Client: My target is an NlpC/P60 domain-containing protein from Enterobacterales, with this sequence: MYEYQSWKGTHYRLGGHSHREIDCSALTQKLYQEAFSIDLPRTTSGQLTRGRKVKKATMHIGDLVFFKTGRSQKHVGIYIGENRFIHASRTKGVTISELTNPYWNQHLLAARRVLPDTVVR

The starting design is a nanobody: QVQLQESGGGLVQPGGSLRLSCAASGSWSSIKMIGWYRQAPGKQREQVATIIGRSLLIYADSVKGRFTISRDNAKNTVYLQMNSLKPEDTAVYYCNAIYLTSAGRLESSWGQGTQVTVSS

In silico complex, binder last:
């Protein structure tokens, strides 16, 4: 038994800060590194250049999803299927949100696929 | 391939407790994300508590402080301890896992659900 849920109710921390202080591209960078050994760029704009472009209708689990959240501000998360994505929200910290939410739906900028093609039988 | 089986649902009075279990079969080590969602009649399914990777935990605001997600790697099982239950917690609770296949793809698996009813 390892990592005996040693901190029940413990909030996630990146770099020793509370999960509310992790920014969106740092989260995707961390998760991709831990899950796939893939080094994403540190910035959202850098991540937006990686992989291949994917239309909303053909997104797969693991695709990076990008949003325009201000005049020059972009936001990134990881698509986890069924209109859900993981991201670091400035107000809520690390959270799961819905693409059916009007704000996220209206501000969807792009999706990018960094992982290998998943349509194989 | 990962298959999920929930258990532990039932009828409980407000203020009571229940523990849900989600037993995984297949490749436990391939799971990258696992957790609980719920769906009440007439509402959309919502995230409740999720484990990402080794130790990142995400709780819905409505359950923070009352629900605890935990994992037992030896038993390939994830638990949801639900305390201080409210009628608003009444729903079908589903376990969901996202796992990495041998082909290098991420796929999702859902359990069949277990009913939790909190009745005054």
């Amino acid at each position: 038994m390892y990592e005996y849920q040693s901190w029940k109710g413990t909030h996630y921390r990146l770099g020793g800060h509370s999960h509310r202080e992790i920014d969106c591209s740092a989260l995707t960078q961390k998760l991709y590194q831990e899950a796939f050994s893939i080094d994403l760029p540190r910035t959202t704009s850098g991540q937006l250049t990686r992989g291949r472009k994917v239309k909303k209708a053909t997104m797969h689990i693991g695709d990076l999803v990008f949003f325009k959240t201000g005049r020059s501000q972009k936001h990134v998360g990881i698509y986890i299927g069924e209109n859900r994505f993981i991201h670091a929200s400035r107000t809520k910290g690390v959270t799961i949100s819905e693409l059916t939410n009007p704000y996220w739906n209206q501000h969807l900028l792009a999706a990018r696929r960094v992982l290998p093609d998943t349509v194989v039988r | 391939q990962v298959q999920l089986q929930e258990s532990g649902g039932g009828l409980v009075q407000p203020g009571g407790s229940l523990r849900l279990s989600c037993a995984a079969s297949g490749s436990w080590s391939s799971i990258k994300m696992i957790g609980w969602y719920r769906q009440a009649p007439g509402k959309q399914r919502e995230q409740v508590a999720t484990i990402i990777g080794r130790s990142l935990l995400i709780y819905a605001d409505s359950v923070k402080g009352r629900f605890t997600i935990s994992r037992d790697n030896a038993k390939n099982t994830v638990y949801l301890q639900m305390n201080s239950l409210k009628p608003e917690d009444t729903a079908v609770y589903y376990c969901n896992a996202i796992y990495l296949t041998s082909a290098g793809r991420l796929e999702s698996s859902w359990g069949q659900g277990t009913q939790v009813t909190v009745s005054s």

How does it sit?

Consultant: Every structure and outcome here is computed, and none comes from measurement. The binder's CDR2 lies against target strands, with Ile52 on Ile86, Leu56 on Val94, and Ile58 across Val94, Thr95 and Ile96. The target's Ile96 also meets the binder's Met33, Gln47 and Thr50. In CDR3, Ile98 covers the target's Ile61 and Ile80, Leu106 nestles among Phe36, Ile61 and Leu115, and Arg105 reaches the target's tail. Beside these largely hydrophobic contacts, the binder's Tyr37 and Asn96 hydrogen-bond to the target's Arg84, and its Trp110 to the target's Glu82.

Client: What does the swap S108F do?

Consultant: It scores below the starting design, which remains the incumbent, our best so far. Ser108, in CDR3, only grazes the target's Ile61 and Arg84, while phenylalanine rests against Ile61 and Glu82. The binder's Arg45 gains a salt bridge to Glu82, but its Ile58 leaves the target's Thr95 and Ile96. Accommodating the ring may cost more along that strand than it gains locally.

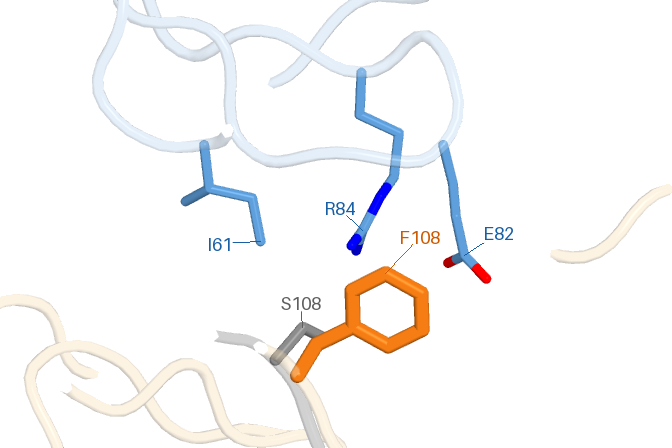
S108F beside the target's Ile61, Glu82 and Arg84, with the old side chain gray, the new one orange and target residues blue. Dashes in these pictures mark polar contacts in a single prediction; the discussion ignores those that don't recur across predictions.

Client: And I58H, in CDR2?

Consultant: That design ranks lower than the incumbent. Histidine keeps contact with the target's Thr95 and Ile96 but gives up Val94. The pose shifts, and the binder's Trp110 loses its hydrogen bond to the target's Glu82. A flat, polar ring probably suits this strand less well than a branched hydrocarbon.

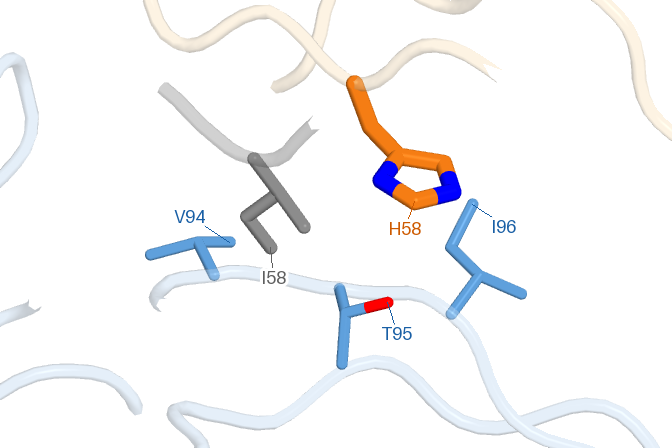
I58H with the target's Val94, Thr95 and Ile96.

Client: How about S55Y+N96R+S108V together?

Consultant: They score far below the incumbent. The binder cannot be placed reliably, so there are no new contacts to interpret. Beforehand, its Ser55 has no stable partner, Ser108 makes only light contact, and Asn96 hydrogen-bonds to the target's Arg84. Arginine at 96 might repel Arg84, but the three swaps cannot be told apart here.

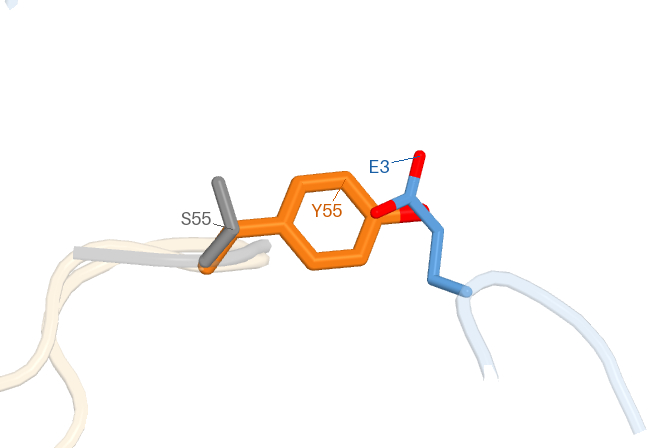
S55Y laid onto the earlier design's pose, near the target's Glu3.

Client: What happens with I58E?

Consultant: It ranks lower. Glutamate hydrogen-bonds to the target's Thr95 and still lies against Thr95 and Ile96. As with histidine, though, contact with Val94 goes, the pose moves, and the binder's Trp110 loses its hydrogen bond. Together, the two designs suggest that hydrophobic coverage of this strand matters more than an added polar bond.

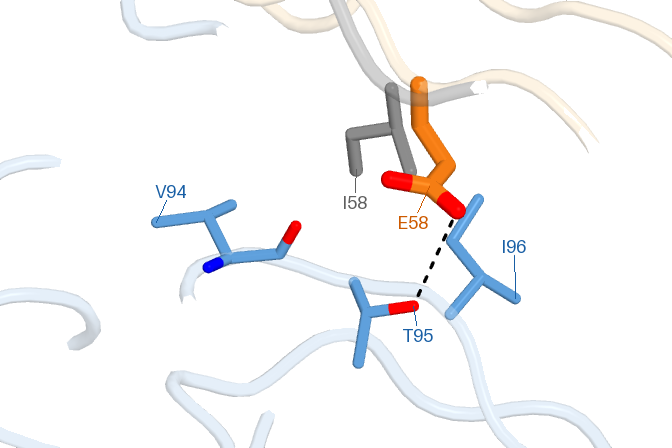
I58E with the target's Val94, Thr95 and Ile96.

Client: And I98F, in CDR3?

Consultant: This one scores below the incumbent. Phenylalanine meets the same target residues as isoleucine, Ile61 and Ile80, but the binder repositions. It picks up contacts with the target's helical Leu31, Glu34 and Phe36, while its Ile52 leaves Ile86 and its Ile58 leaves Thr95 and Ile96. The larger side chain seems to lever CDR2 away from the strands.

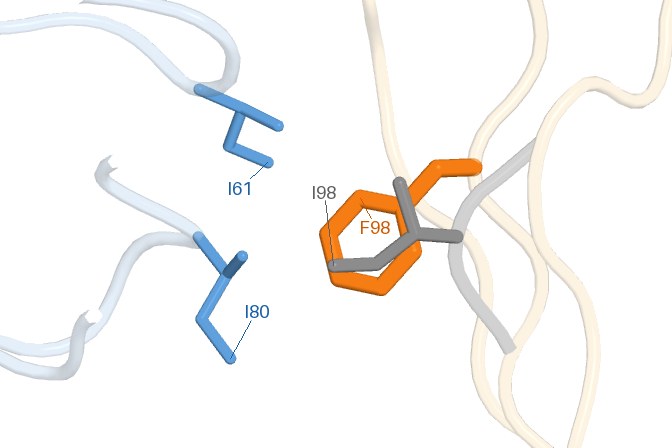
I98F against the target's Ile61 and Ile80.

Client: What about I98E at the same position?

Consultant: The design ranks far lower, and no dependable pose emerges. Isoleucine there covers the target's Ile61 and Ile80, so a likely explanation is the cost of taking a charged group out of water and pressing it onto a hydrophobic patch.

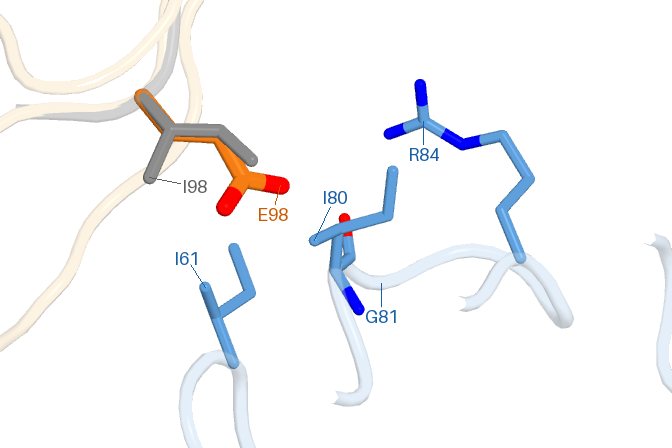
I98E laid onto the earlier design's pose, with the target's Ile61, Ile80, Gly81 and Arg84.

Client: How does G53L fare?

Consultant: It scores above the starting design and becomes the incumbent. Gly53, in CDR2, has no side chain and no lasting contact. Leucine reaches the target's Leu31, Glu34 and Ala35, on a helix. It plausibly fills unused space and buries more nonpolar surface, and the designs from here build on it.

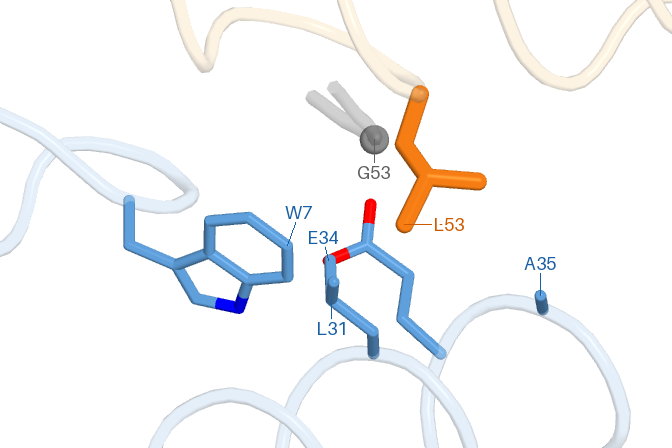
G53L with the target's Trp7, Leu31, Glu34 and Ala35.

Client: What comes of T50S+N96D+A103G?

Consultant: It ranks about level with the incumbent, so these swaps are not kept. Binder positions 50 and 103 just brush the target's Ile96 and Thr118, respectively, both before and after. Asn96, which in this incumbent only skims the target's Arg84, becomes an aspartate that forms a salt bridge with it. That looks favorable, yet the combination gains nothing, and the contacts do not say why.

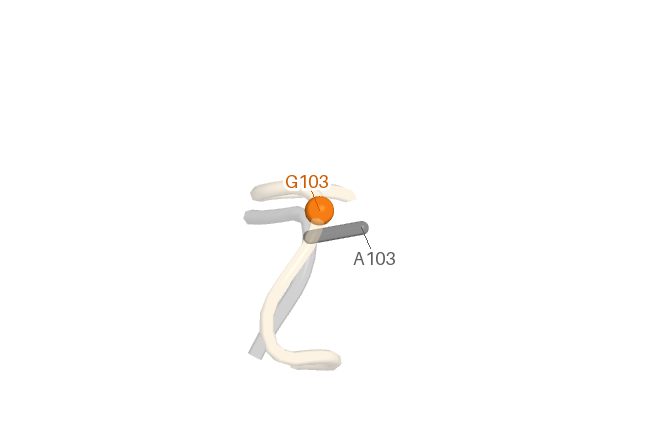
A103G, with no target residue close enough to be drawn.

Client: And L53Y?

Consultant: Tyrosine ranks lower, so leucine stays. Where leucine spans the target's Leu31, Glu34 and Ala35, the ring holds only Glu34, and the pose shifts. This spot on the helix appears to suit a moderate aliphatic side chain better than a long, rigid aromatic one.

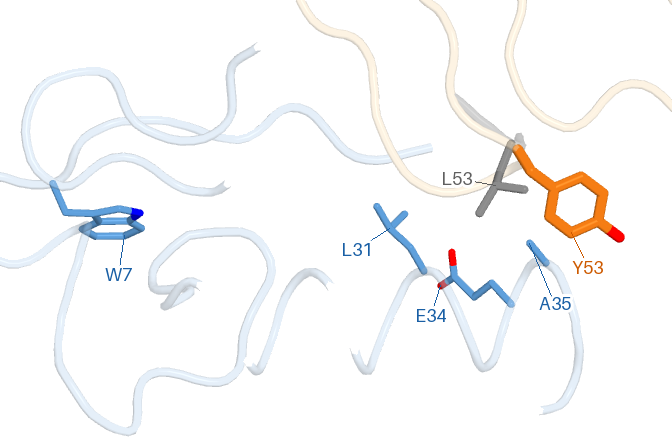
L53Y with the target's Trp7, Leu31, Glu34 and Ala35.

Client: What does S108E do?

Consultant: It ranks higher, giving a new incumbent with G53L+S108E. The serine makes only faint contact with the target's Ile61, whereas glutamate forms a salt bridge with Arg84. It also comes close to the target's Glu82, a like charge, but the attraction apparently outweighs that repulsion. Phenylalanine at this position offers no such pairing, which suggests that charge helps where bulk alone does not.

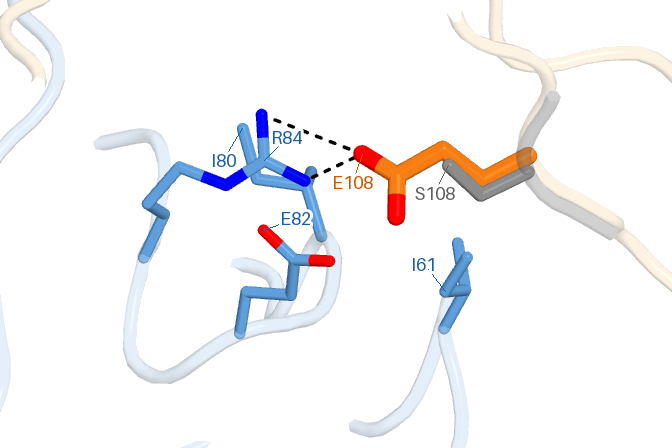
S108E among the target's Ile61, Ile80, Glu82 and Arg84.

Client: How about I52R, in CDR2?

Consultant: That scores far below the incumbent. Isoleucine sits on the target's Ile86, while arginine turns to Leu31 and makes a salt bridge with Glu34. Meanwhile, the binder's Leu53 loses the target's Ala35, and its Leu106 loses Leu115. The new charge pair seems poor compensation for abandoning a hydrophobic contact and loosening others.

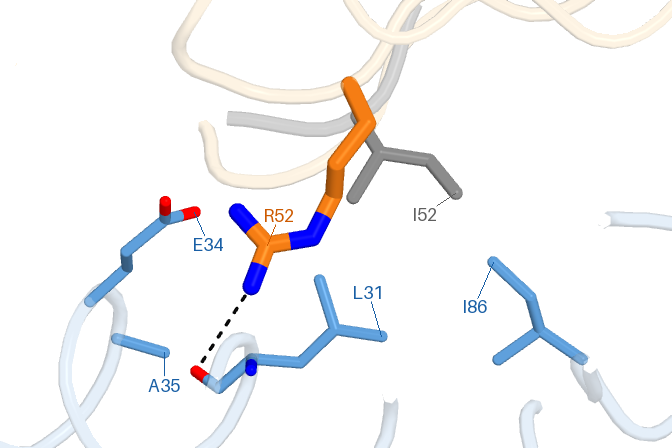
I52R with the target's Leu31, Glu34, Ala35 and Ile86.

Client: And L56M+Y99F+T101V?

Consultant: The design scores about the same, and the incumbent stands. Methionine keeps leucine's contact with the target's Val94 and extends to Trp7 and Leu27. Positions 99 and 101, in CDR3, have no consistent target partner in either form. As the pose shifts, the binder's Arg105 gains the target's Val119 and its Leu106 loses Leu115, so gains and losses may cancel.

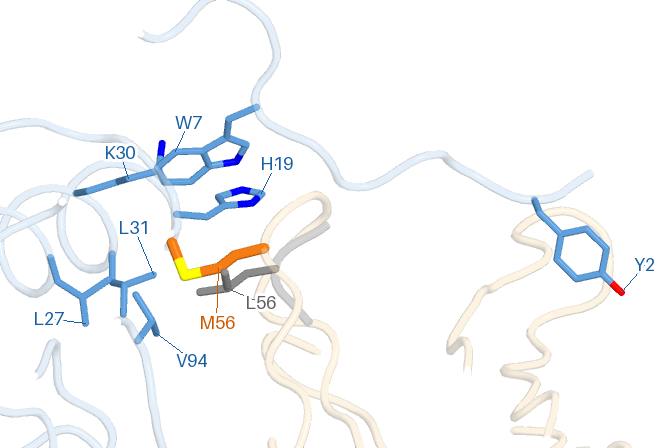
L56M with target residues including Trp7, Leu27, Lys30 and Val94.

Client: What about L56V alone?

Consultant: It ranks alongside the incumbent and is not adopted. Valine still meets the target's Val94 and adds Trp7. Position 56 seems tolerant of different hydrophobic shapes that keep Val94 covered.

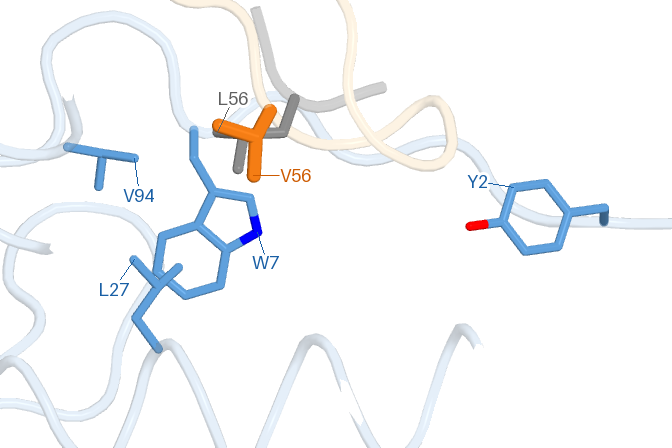
L56V with the target's Tyr2, Trp7, Leu27 and Val94.

Client: And next door, S55T?

Consultant: The ranking is essentially unchanged, so serine stays. It has a glancing contact with the target's Tyr2, and threonine has no persistent contact at all. This CDR2 position probably contributes little with either side chain.

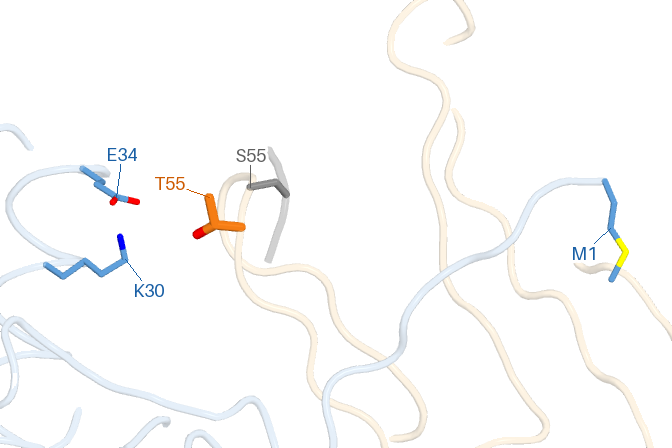
S55T near the target's Met1, Lys30 and Glu34.

Client: How does I52V+L56M+S102P do?

Consultant: It scores above the incumbent and replaces it, with all three swaps carried forward. Val52 keeps the contact with the target's Ile86 using a smaller side chain. Met56 retains the target's Val94 and adds the helical Leu27 and Lys30. Position 102, in CDR3, has no regular contact as serine or proline, though proline could stiffen the loop. The pose adjusts, and the binder's Lys32 settles against the target's Ala35. CDR2 may fit more closely overall, but no single swap can take the credit, especially since L56M also appears in a design that merely ties.

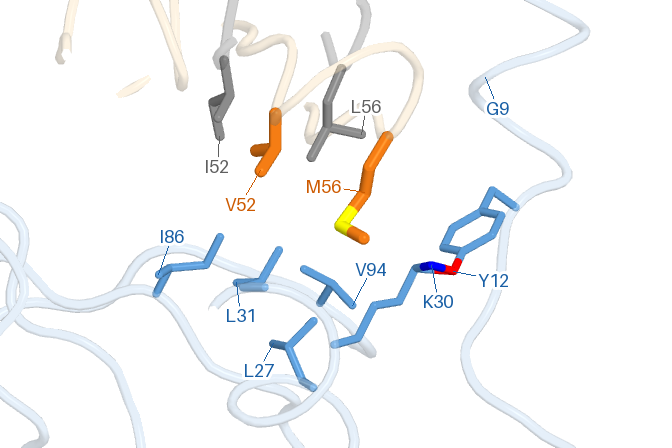
L56M and I52V with target residues including Leu27, Lys30, Ile86 and Val94.

Client: What is the effect of R105Q?

Consultant: It scores roughly even with the incumbent, which is retained. In CDR3, arginine leans on the target's Thr118, while glutamine, in a shifted pose, only skims Pro116, Asp117 and Thr118. Neither the positive charge nor firm contact with this stretch of the tail looks essential.

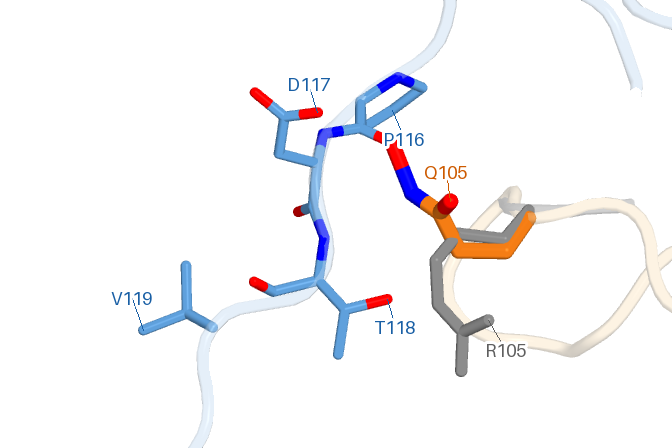
R105Q beside the target's Pro116, Asp117, Thr118 and Val119.

Client: And S55D?

Consultant: It ranks about equal, leaving the incumbent in place. The binder's Ser55 has no settled partner here, and aspartate just reaches the target's Tyr4, Ser6 and Lys8 as the pose moves. Like the threonine result, this fits a position at the rim of the interface.

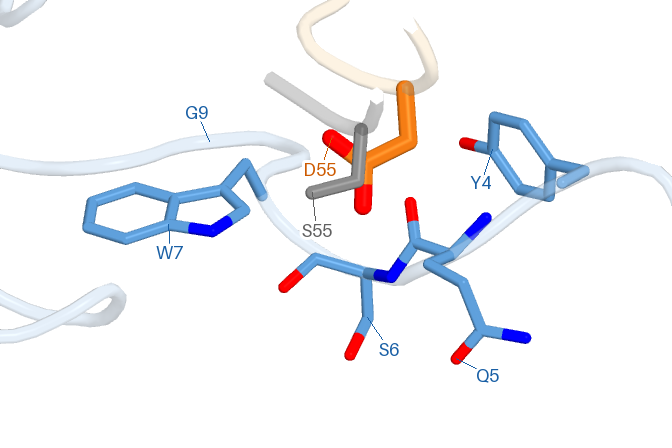
S55D near the target's Tyr4, Gln5, Ser6, Trp7 and Gly9.

Client: Which design is best overall?

Consultant: The one carrying I52V+G53L+L56M+S102P+S108E. It ranks far higher than the start, and its interface is predicted with confidence. Its sequence is: QVQLQESGGGLVQPGGSLRLSCAASGSWSSIKMIGWYRQAPGKQREQVATIVLRSMLIYADSVKGRFTISRDNAKNTVYLQMNSLKPEDTAVYYCNAIYLTPAGRLEESWGQGTQVTVSS

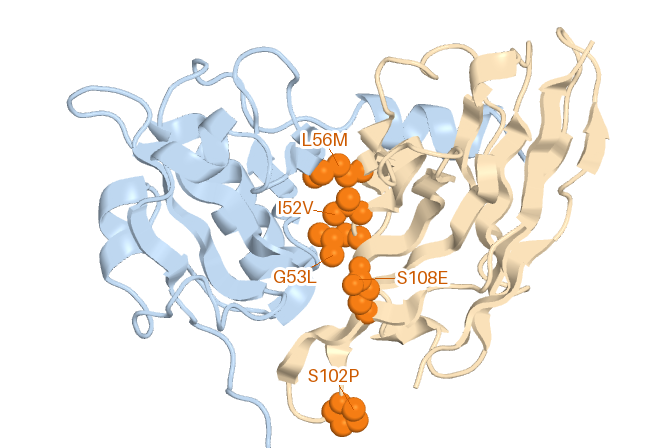
The whole final complex, with the target pale blue, the binder pale orange and the side chains that differ from the start as orange spheres.

Client: So what does this target want from a binder?

Consultant: The predictions favor a broad hydrophobic face made of moderately sized, nonaromatic side chains. In CDR2, that means valine or isoleucine at 52 for the target's Ile86, leucine at 53 for the helix around Leu31 and Ala35, a hydrophobic residue such as methionine at 56 for Val94, and isoleucine at 58 for the strand from Val94 to Ile96. In CDR3, they favor isoleucine at 98 over the target's Ile61 and Ile80, and glutamate at 108 to pair with Arg84. The binder's Tyr37 also holds Arg84, and its Leu106 covers Phe36, Ile61 and Leu115, although no swap tests either. Binder positions 55 and 105 look more forgiving.

The predictions disfavor aromatic rings in place of the residues at 53, 98 and 108, and charged or polar replacements at 52, 58 and 98. A new salt bridge or hydrogen bond is no guarantee of stronger predicted binding, and it seems most useful when the existing hydrophobic contacts stay intact.